The target is the peptidase M10 serralysin C-terminal domain-containing protein from Microvirga.

Target sequence: MAVIRVENKKSEDAFGTKGNDTIYGDNRWNGLWGEGGNDRIFGGGGDDFLSGGTGRDTLTSGAGFDRFVFDANPDNANVDVITDYNKKYDSILLADSIFKGTGKTNDWMKASAFWQGAKAHDSNDRIIYNPKNGIVYYYSDGSGAKEAVPVVKLGAGRKMSAADFFIADL

Starting minibinder sequence: MKFDFSKMNKKFALIFAIELETKFGIENEEYAEILEKGKNDDVTDEDLEKLAEIADEYIEKVENQ

Computed backbone of the complex, before any changes:
């Protein structure tokens, strides 16, 4: 377990270990990568990129325009939590190599790939936010037979849309 | 200036600039030209600084309406 503080470093970026780490950004642009383990990542001020990596991570972006990076395969046993998602300023970045059928690379997710509800409503759904339990799910075949996989918990009662998700070549 | 893309990884800076363009409706010819340069990996640190300047102006206008 390590505690990493970017403010004491020349680099704006910080990388965790395989263990359970706590990472603090500063008021600059920070890239904060938890790597393995169950990490706690705090962006602070500035416009930050936060990635939990593998494991069950807790992401708190703080002030600014923050990006939550999902570049690893989602895993039922290791669902991250974003504690302070603010749709006005923040976005969720999904790797195009992992979250298929979501739209063009380096573009916002296509509207037909998003649904808000308890389950997929058609075969085009890929990213579904369930407002009752607050979890974003990935449906690789939409309303098909494959099981949904939880991606991240944002908290219940939000109004989400495709415009919260950016599909990137990560 | 609010944004400082020049100290970020260029890949992530370009992703963020694309997001800002569509999210805040940035209509600026120089901004679009720089994003086009990004497709050919031709973006310089000076280009990134210019993207940040333009984005700051647009976002400041929206926030202060």
């Amino acid at each position: 377990m390590a505690v990493i503080r970017v403010e004491n470093k020349k680099s704006e970026d910080a990388f965790g270990t395989k263990g359970n780490d706590t990472i603090y950004g500063d008021n600059r642009w920070n890239g904060l990568w938890g790597e393995g383990g169950n990490d706690r990542i705090f962006g602070g001020g500035g416009d930050d990129f936060l990635s939990g990596g593998t494991g069950r991570d807790t992401l708190t972006s703080g002030a600014g325009f923050d990006r939550f990076v999902f570049d690893a395969n989602p895993d039922n046993a290791n669902v991250d939590v974003i504690t302070d998602y603010n749709k006005k300023y923040d976005s969720i970045l999904l790797a195009d190599s992992i979250f298929k059928g979501t739209g063009k690379t380096n573009d916002w997710m296509k509207a037909s790939a998003f649904w808000q509800g308890a389950k997929a409503h058609d075969s085009n759904d890929r990213i579904i936010y369930n407002p009752k339990n607050g979890i974003v799910y990935y449906y690789s075949d939409g309303s098909g037979a494959k099981e949904a996989v939880p991606v991240v918990k944002l908290g219940a009662g939000r109004k989400m849309s495709a415009a919260d998700f950016f599909i990137a070549d990560l | 200036m609010k944004f400082d893309f020049s100290k970020m990884n260029k890949k992530f800076a370009l992703i963020f600039a694309i997001e800002l363009e569509t999210k805040f409706g940035i209509e600026n010819e120089e901004y679009a030209e720089i994003l086009e340069k990004g497709k050919n990996d031709d973006v310089t640190d000076e280009d990134l600084e210019k993207l940040a300047e333009i984005a700051d102006e647009y976002i400041e206008k929206v926030e202060n309406q």

All structures and effects on binding described here came from a structure prediction model, not from experiments.

## Round 1: Asp4

The first edit put glutamate in place of Asp4, a binder loop residue that only grazed the target's Trp29. Predicted affinity held steady, and the starting design remained the current lead. Glu4 brushed Trp29 just as lightly, so its extra reach apparently added little.

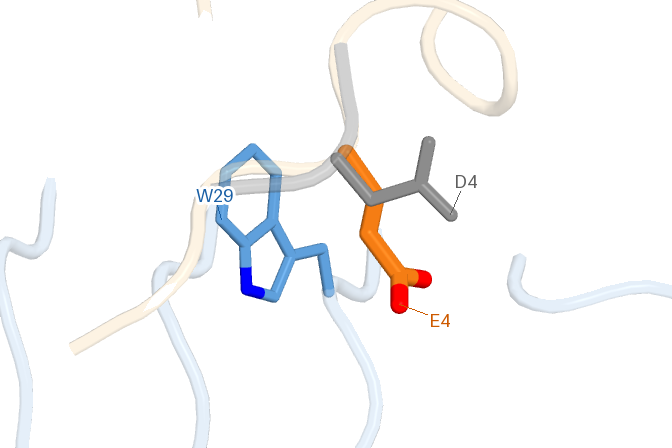
Glutamate in place of Asp4 beside the target's Trp29, with the old side chain gray, the new one orange and target residues blue. These views use one predicted model apiece and draw its polar contacts as dashes; the description keeps to bonds found in a majority of the models.

## Round 2: Asp4 and Phe24

Glutamate in place of Asp4, near the target's Trp29, returned alongside tyrosine in place of Phe24, which rested on the target's Phe65 from the binder's first helix. Predicted affinity rose, making this the current lead.

Tyr24 stayed against Phe65, and Glu4 formed a salt bridge with the target's Lys10. The binder's loop gained hydrogen bonds to the target's Glu12 and Asp13 while giving up some packing. Since Glu4 alone had changed little, Tyr24 or the combination was probably responsible.

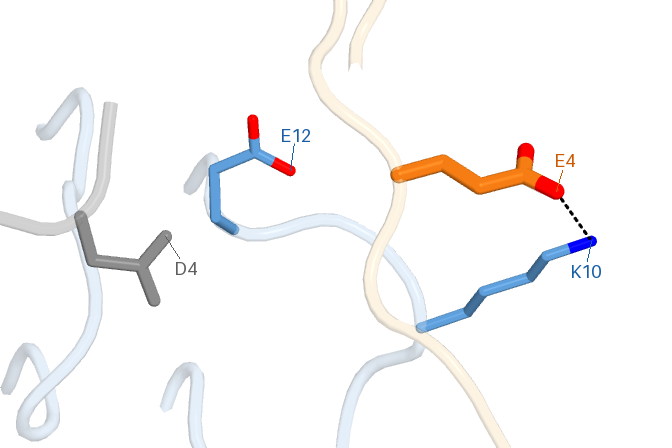
Glutamate in place of Asp4 near the target's Lys10 and Glu12, with the old binder overlaid on the new pose.

## Round 3: Ile15

Threonine went in place of Ile15, a first-helix residue nestled against the target's Leu93, Phe166 and Ala168. Predicted affinity fell, so Ile15 stayed. The model could not place this variant reliably, but a smaller, more polar side chain plausibly suited that greasy patch less well.

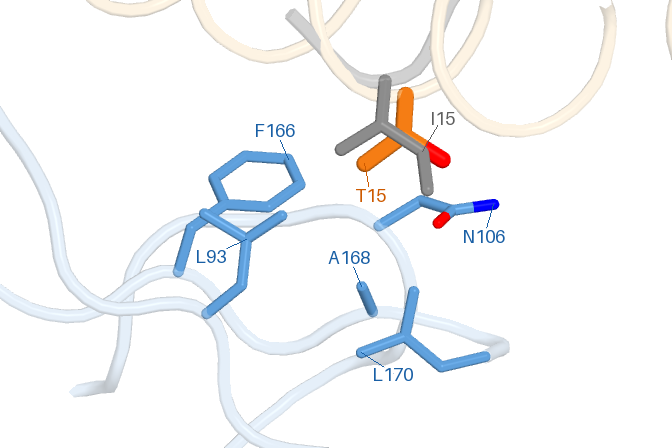
Threonine in place of Ile15 among the target's Leu93, Phe166 and Ala168.

## Round 4: Glu4 and Thr22

This round combined aspartate in place of Glu4 with tryptophan in place of Thr22. Glu4 had paired with the target's Lys10, while Thr22, on the first helix, hydrogen-bonded to the target's Trp108. The predicted loss was large, and both edits were dropped. No dependable pose emerged. A bulky ring may have crowded Trp108, though that edit was never tested alone.

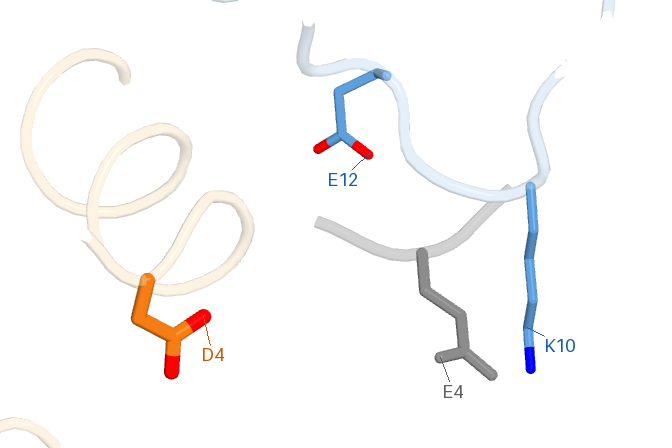
Aspartate in place of Glu4 near the target's Lys10 and Glu12, with the variant overlaid on the earlier pose.

## Round 5: Glu4 and Phe5

Aspartate in place of Glu4 came next with leucine in place of Phe5, altering loop residues that touched the target's Lys10 and Trp29, respectively. Predicted affinity was about the same, and the current lead stood. Neither new residue kept a lasting hold on the target, which suggested that those loop contacts were dispensable.

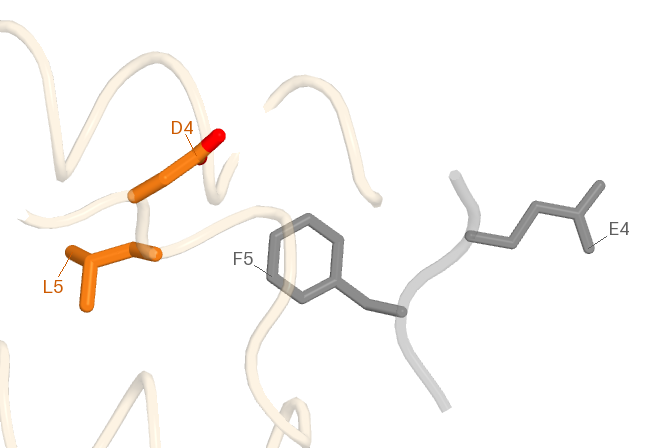
Leucine in place of Phe5 and aspartate in place of Glu4, with the old binder overlaid on the new pose.

## Round 6: Ser6 and Phe12

The edits were histidine in place of Ser6 and isoleucine in place of Phe12. From the loop, Ser6 had hydrogen-bonded to the target's Glu12 and Asp13. From the first helix, Phe12 had covered the target's Trp33, Phe49, Val69, Leu93 and Leu170.

By the model, the variant was less likely to bind, and it was set aside. Its pose was uncertain. Isoleucine may have covered the patch less well than a broad ring, but the loop edit could also have mattered.

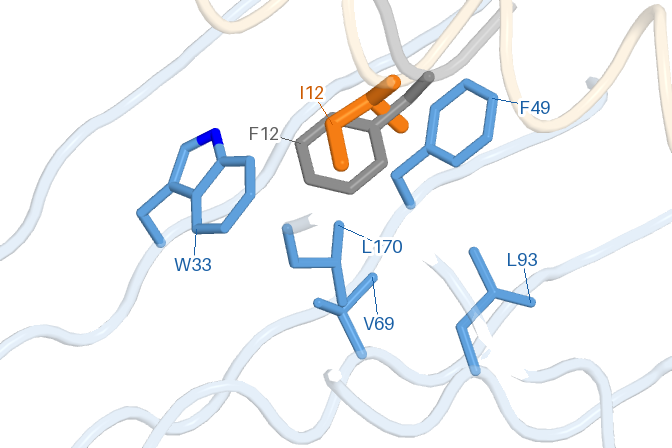
Isoleucine in place of Phe12 among the target's Trp33, Phe49, Val69, Leu93 and Leu170.

## Round 7: Asn9

Proline went in place of Asn9, which sat just before the first helix and hydrogen-bonded to the target's Glu12. Predicted affinity increased, and the edit joined the current lead.

Pro9 lay against the target's Trp29, whose backbone now hydrogen-bonded to the binder's Glu4. The binder's Phe3 settled on the target's Asp47 and Phe65, although other loop contacts disappeared. Proline restricts the backbone and packs well on aromatic rings, so it may have steadied a favorable loop shape.

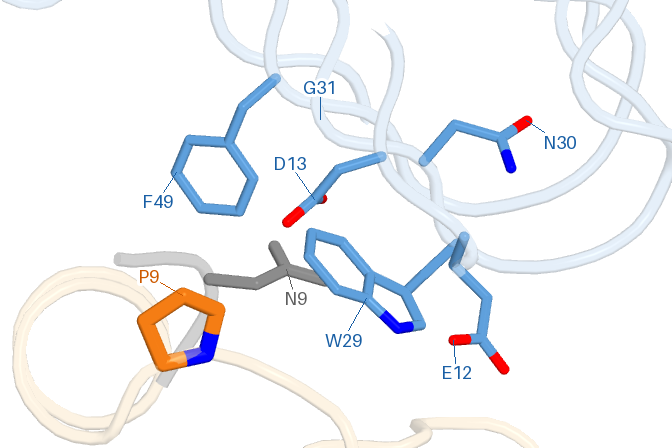
Proline in place of Asn9 near the target's Glu12, Trp29 and Phe49.

## Round 8: Glu63

On the binder's third helix, lysine went in place of Glu63, the salt-bridge partner of the target's Lys88. Predicted affinity fell sharply, and Glu63 was retained. Lys63 found no stable partner. The charge reversal probably turned attraction into repulsion, which new contacts from the binder's Thr22 and Tyr24 did not offset.

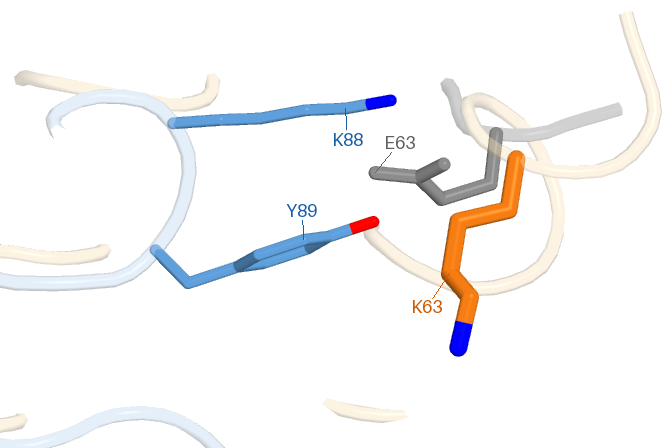
Lysine in place of Glu63 beside the target's Lys88 and Tyr89.

## Round 9: Glu19

Lysine was also tried in place of Glu19. This first-helix residue formed a salt bridge with the target's Arg67, hydrogen-bonded to its Ser91 and leaned on its Trp108 and Phe166. The result was a large predicted loss, leaving the current lead unchanged. The model gave no trustworthy pose, but lysine likely faced repulsion from Arg67 and could not accept hydrogen bonds as glutamate had.

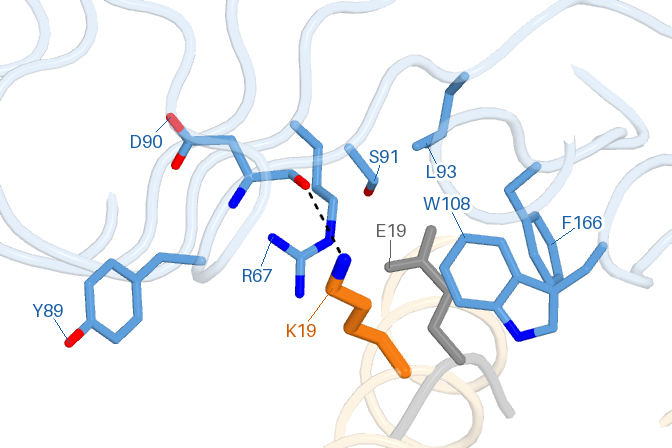
Lysine in place of Glu19 among the target's Arg67, Ser91, Trp108 and Phe166.

## Round 10: Ile59

Valine went in place of Ile59, a third-helix residue in contact with the target's Phe65. This brought a predicted gain and became the current lead. Val59 only skimmed Phe65, and the binder's Phe3 lost contact with the target's Asp47, so the contacts did not explain the improvement.

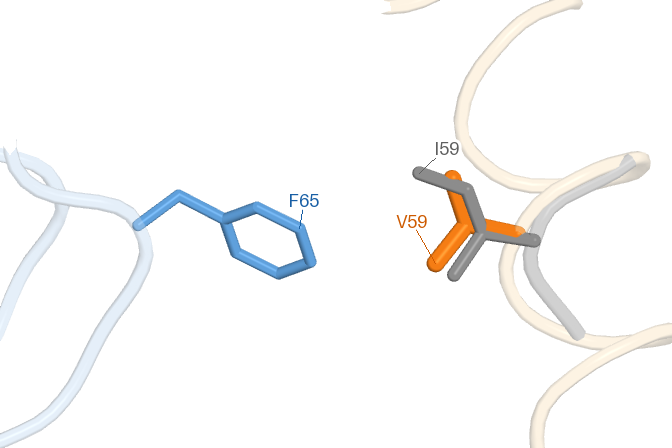
Valine in place of Ile59 beside the target's Phe65.

## Round 11: Leu20

Next came tyrosine in place of Leu20, which met the target's Phe65 from the first helix. Predicted affinity decreased steeply, and the edit was discarded.

Tyr20 still touched Phe65 and added a hydrogen bond to the target's Asp47. However, the binder's Met1 and Phe3 left Phe65, and its Glu4 and Lys23 ended up near like charges on the target. The larger ring may have displaced its neighbors at a cost greater than the new bond's worth.

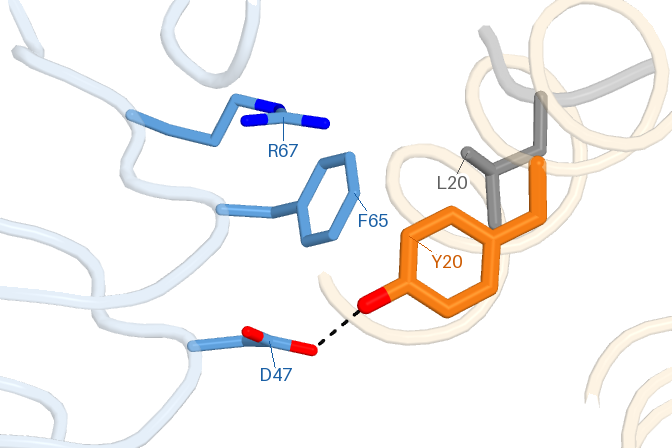
Tyrosine in place of Leu20 near the target's Asp47, Phe65 and Arg67.

## Round 12: Glu4 and Lys7

The loop received asparagine in place of Glu4 and leucine in place of Lys7. Glu4 had rested on the target's Trp29 and bonded to its backbone, while Lys7 hydrogen-bonded to Trp29 through its own backbone. By the model, this design was far less likely to bind, and neither edit was kept.

Leu7 preserved the backbone bond, but Asn4 disengaged, and the binder's Ile15 slipped off the target's Leu93. Those losses may have contributed, though position 4 had tolerated change before and the edits could not be separated.

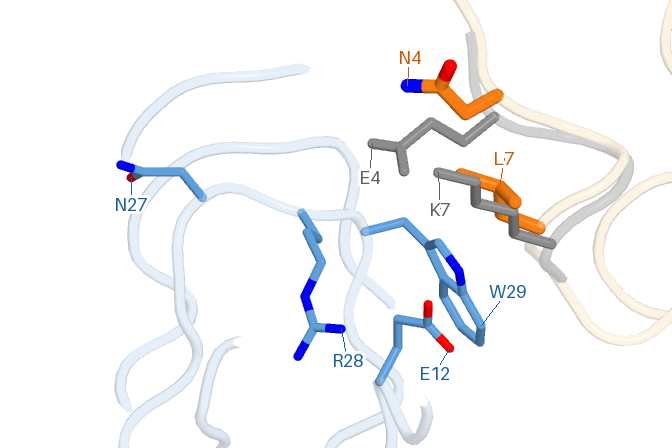
Asparagine in place of Glu4 and leucine in place of Lys7 near the target's Glu12, Arg28 and Trp29.

## Round 13: Glu19

Tyrosine went in place of Glu19, the polar partner of the target's Arg67 and Ser91. Predicted affinity fell a long way, so glutamate stayed. Tyr19 pressed against the target's Phe65, Arg67, Ser91 and Trp108 and hydrogen-bonded to its Tyr89 backbone. That apparently could not replace the lost polar bonds to Arg67 and Ser91.

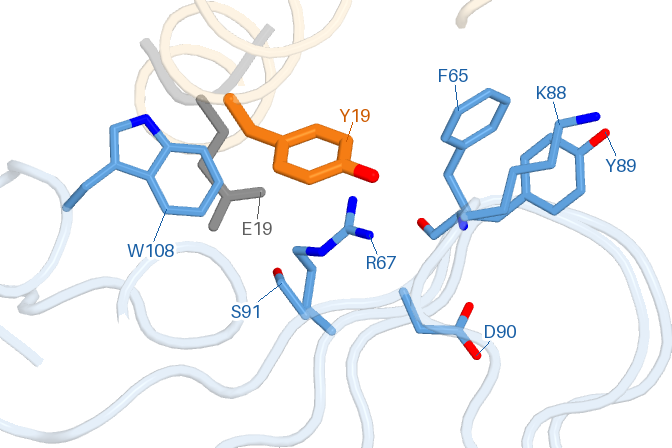
Tyrosine in place of Glu19 among the target's Arg67, Tyr89, Ser91 and Trp108.

## Round 14: Glu19 and Tyr24

Proline in place of Glu19 was paired with phenylalanine in place of Tyr24. Glu19 had bonded to the target's Arg67 and Ser91, and Tyr24 had lain on its Phe65. A large predicted loss followed, and the current lead stood.

Phe24 kept its packing, and Pro19 touched the target's Trp108 and Phe166, but the bonds to Arg67 and Ser91 vanished. The binder's Lys23 and Glu63 also released the target's Lys88. Proline may have distorted the helix, though its effect was not isolated.

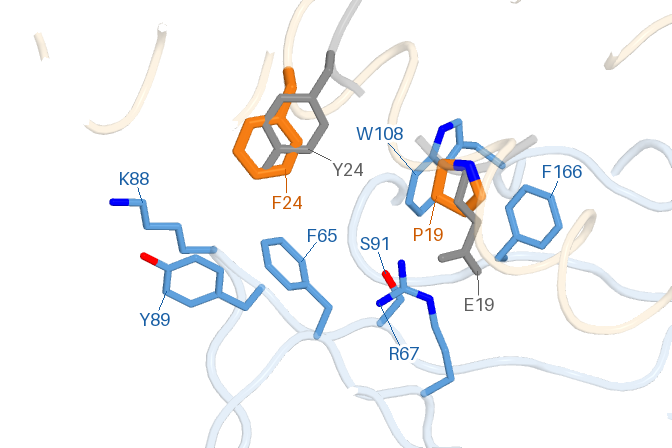
Proline in place of Glu19 and phenylalanine in place of Tyr24 near the target's Phe65, Arg67, Ser91 and Trp108.

## Round 15: Asp47

Glutamate went in place of the binder's own Asp47, a third-helix residue with no consistent target contact. Predicted affinity barely moved, and the edit was not carried forward. Glu47 was equally unengaged, which probably explained why the swap mattered so little.

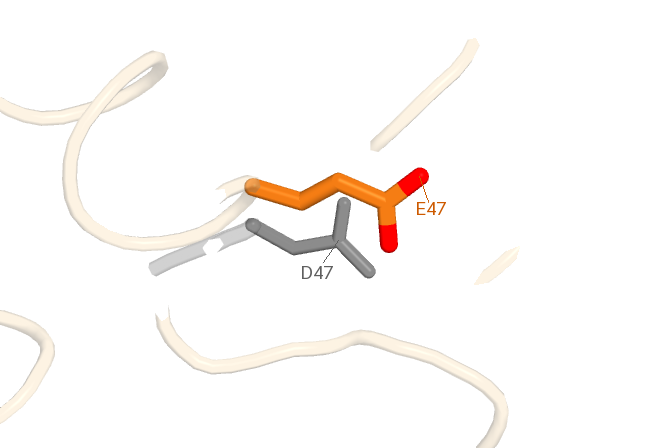
Glutamate in place of the binder's Asp47.

## Round 16: Glu19 and Lys23

This round put glutamine in place of Glu19 and, a helical turn away, arginine in place of Lys23. Glu19 had bonded to the target's Arg67 and Ser91, and Lys23 to the backbone of its Lys87 and Lys88. Predicted affinity rose, and both edits entered the current lead.

Gln19 gave up the salt bridge but hydrogen-bonded to both Arg67 and Ser91, suggesting that a negative charge was not essential here. Arg23 lay against the target's Trp108 and bonded to its backbone at Lys87, Asp90 and Ala163. Arginine donates hydrogen bonds in several directions, which may have outweighed its closeness to the positive Arg67. Neither edit was tested alone.

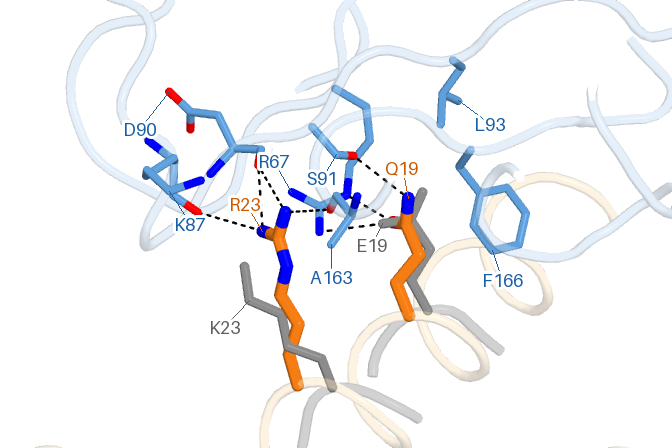
Glutamine in place of Glu19 and arginine in place of Lys23 near the target's Arg67, Lys87, Asp90, Ser91 and Ala163.

## Round 17: Phe12 and Arg23

Leucine went in place of Phe12, which sat on the target's Trp33 and Phe49, and phenylalanine in place of Arg23, which engaged the target's backbone and Trp108. Predicted affinity decreased, and both edits were dropped. Leu12 kept the same aromatic partners, whereas Phe23 merely brushed the target's Lys88. Losing arginine's hydrogen bonds was a plausible cause, though the smaller Leu12 may have contributed.

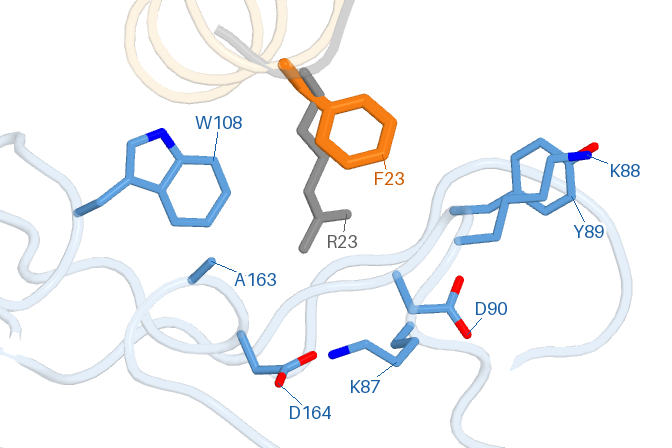
Phenylalanine in place of Arg23 near the target's Lys87, Lys88, Asp90, Trp108 and Ala163.

## Round 18: Lys11

Methionine went in place of Lys11, a first-helix residue hydrogen-bonded to the backbone of the target's Asp169. Predicted affinity was essentially unchanged, and Lys11 stayed. Met11 made only glancing contact with Asp169, so that bond seemed to contribute little.

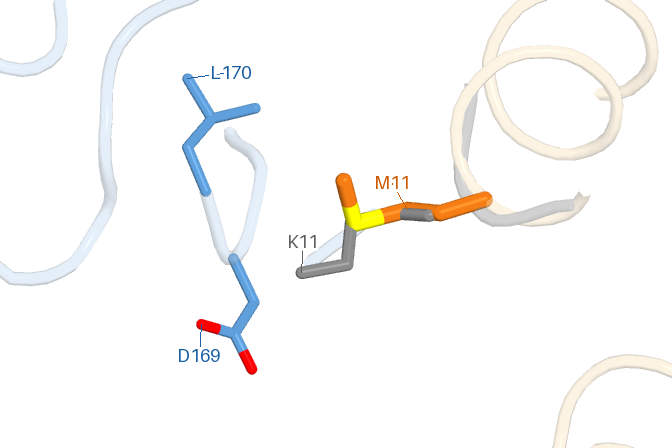
Methionine in place of Lys11 beside the target's Asp169 and Leu170.

## What this target wants

The best design came from round 16 and was, by the model, far more likely to bind than the start, with a confidently predicted interface. It carried Glu4, Pro9, Gln19, Arg23, Tyr24 and Val59.

Final sequence: MKFEFSKMPKKFALIFAIQLETRYGIENEEYAEILEKGKNDDVTDEDLEKLAEIADEYVEKVENQ

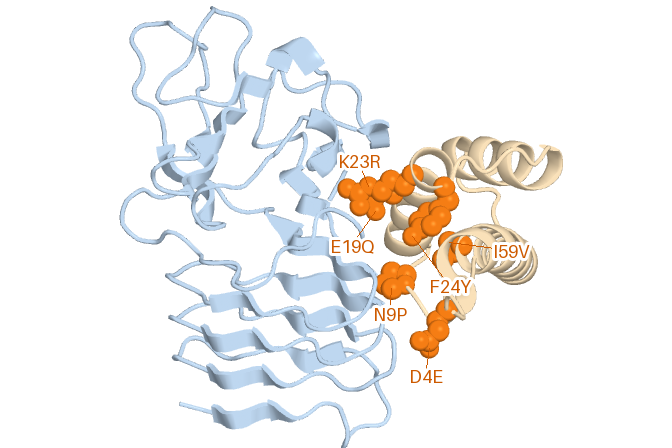
The final complex, with the target pale blue, the binder pale orange and side chains that differ from the start as orange spheres.

The predictions favored a first helix with a largely hydrophobic face. The binder's Phe12 lay on the target's Trp33 and Phe49, Ile15 on the target's Leu93 and Phe166, and Phe16, Leu20 and Tyr24 around the target's Phe65. Fit appeared to matter, since both the smaller, polar threonine at 15 and the bulkier tyrosine at 20 brought predicted losses.

Along the same helix, the model preferred well-placed hydrogen bonds. Binder position 19 suited glutamate, or glutamine alongside Arg23, reaching the target's Arg67 and Ser91. Thr22 bonded to the target's Trp108, and Arg23 to its backbone. Elsewhere on the binder, the predictions favored proline at 9 against the target's Trp29, valine at 59, and a negative charge at 63 facing the target's Lys88. Binder positions 11 and 47 tolerated the edits tried.

The clearest choices to avoid were lysine at 19 or 63 and tyrosine at 19 or 20, each a large predicted loss alone. Proline at 19, tryptophan at 22, phenylalanine at 23, smaller side chains at 12, and asparagine at 4 with leucine at 7 were disfavored only in paired edits, so the case against each was less certain.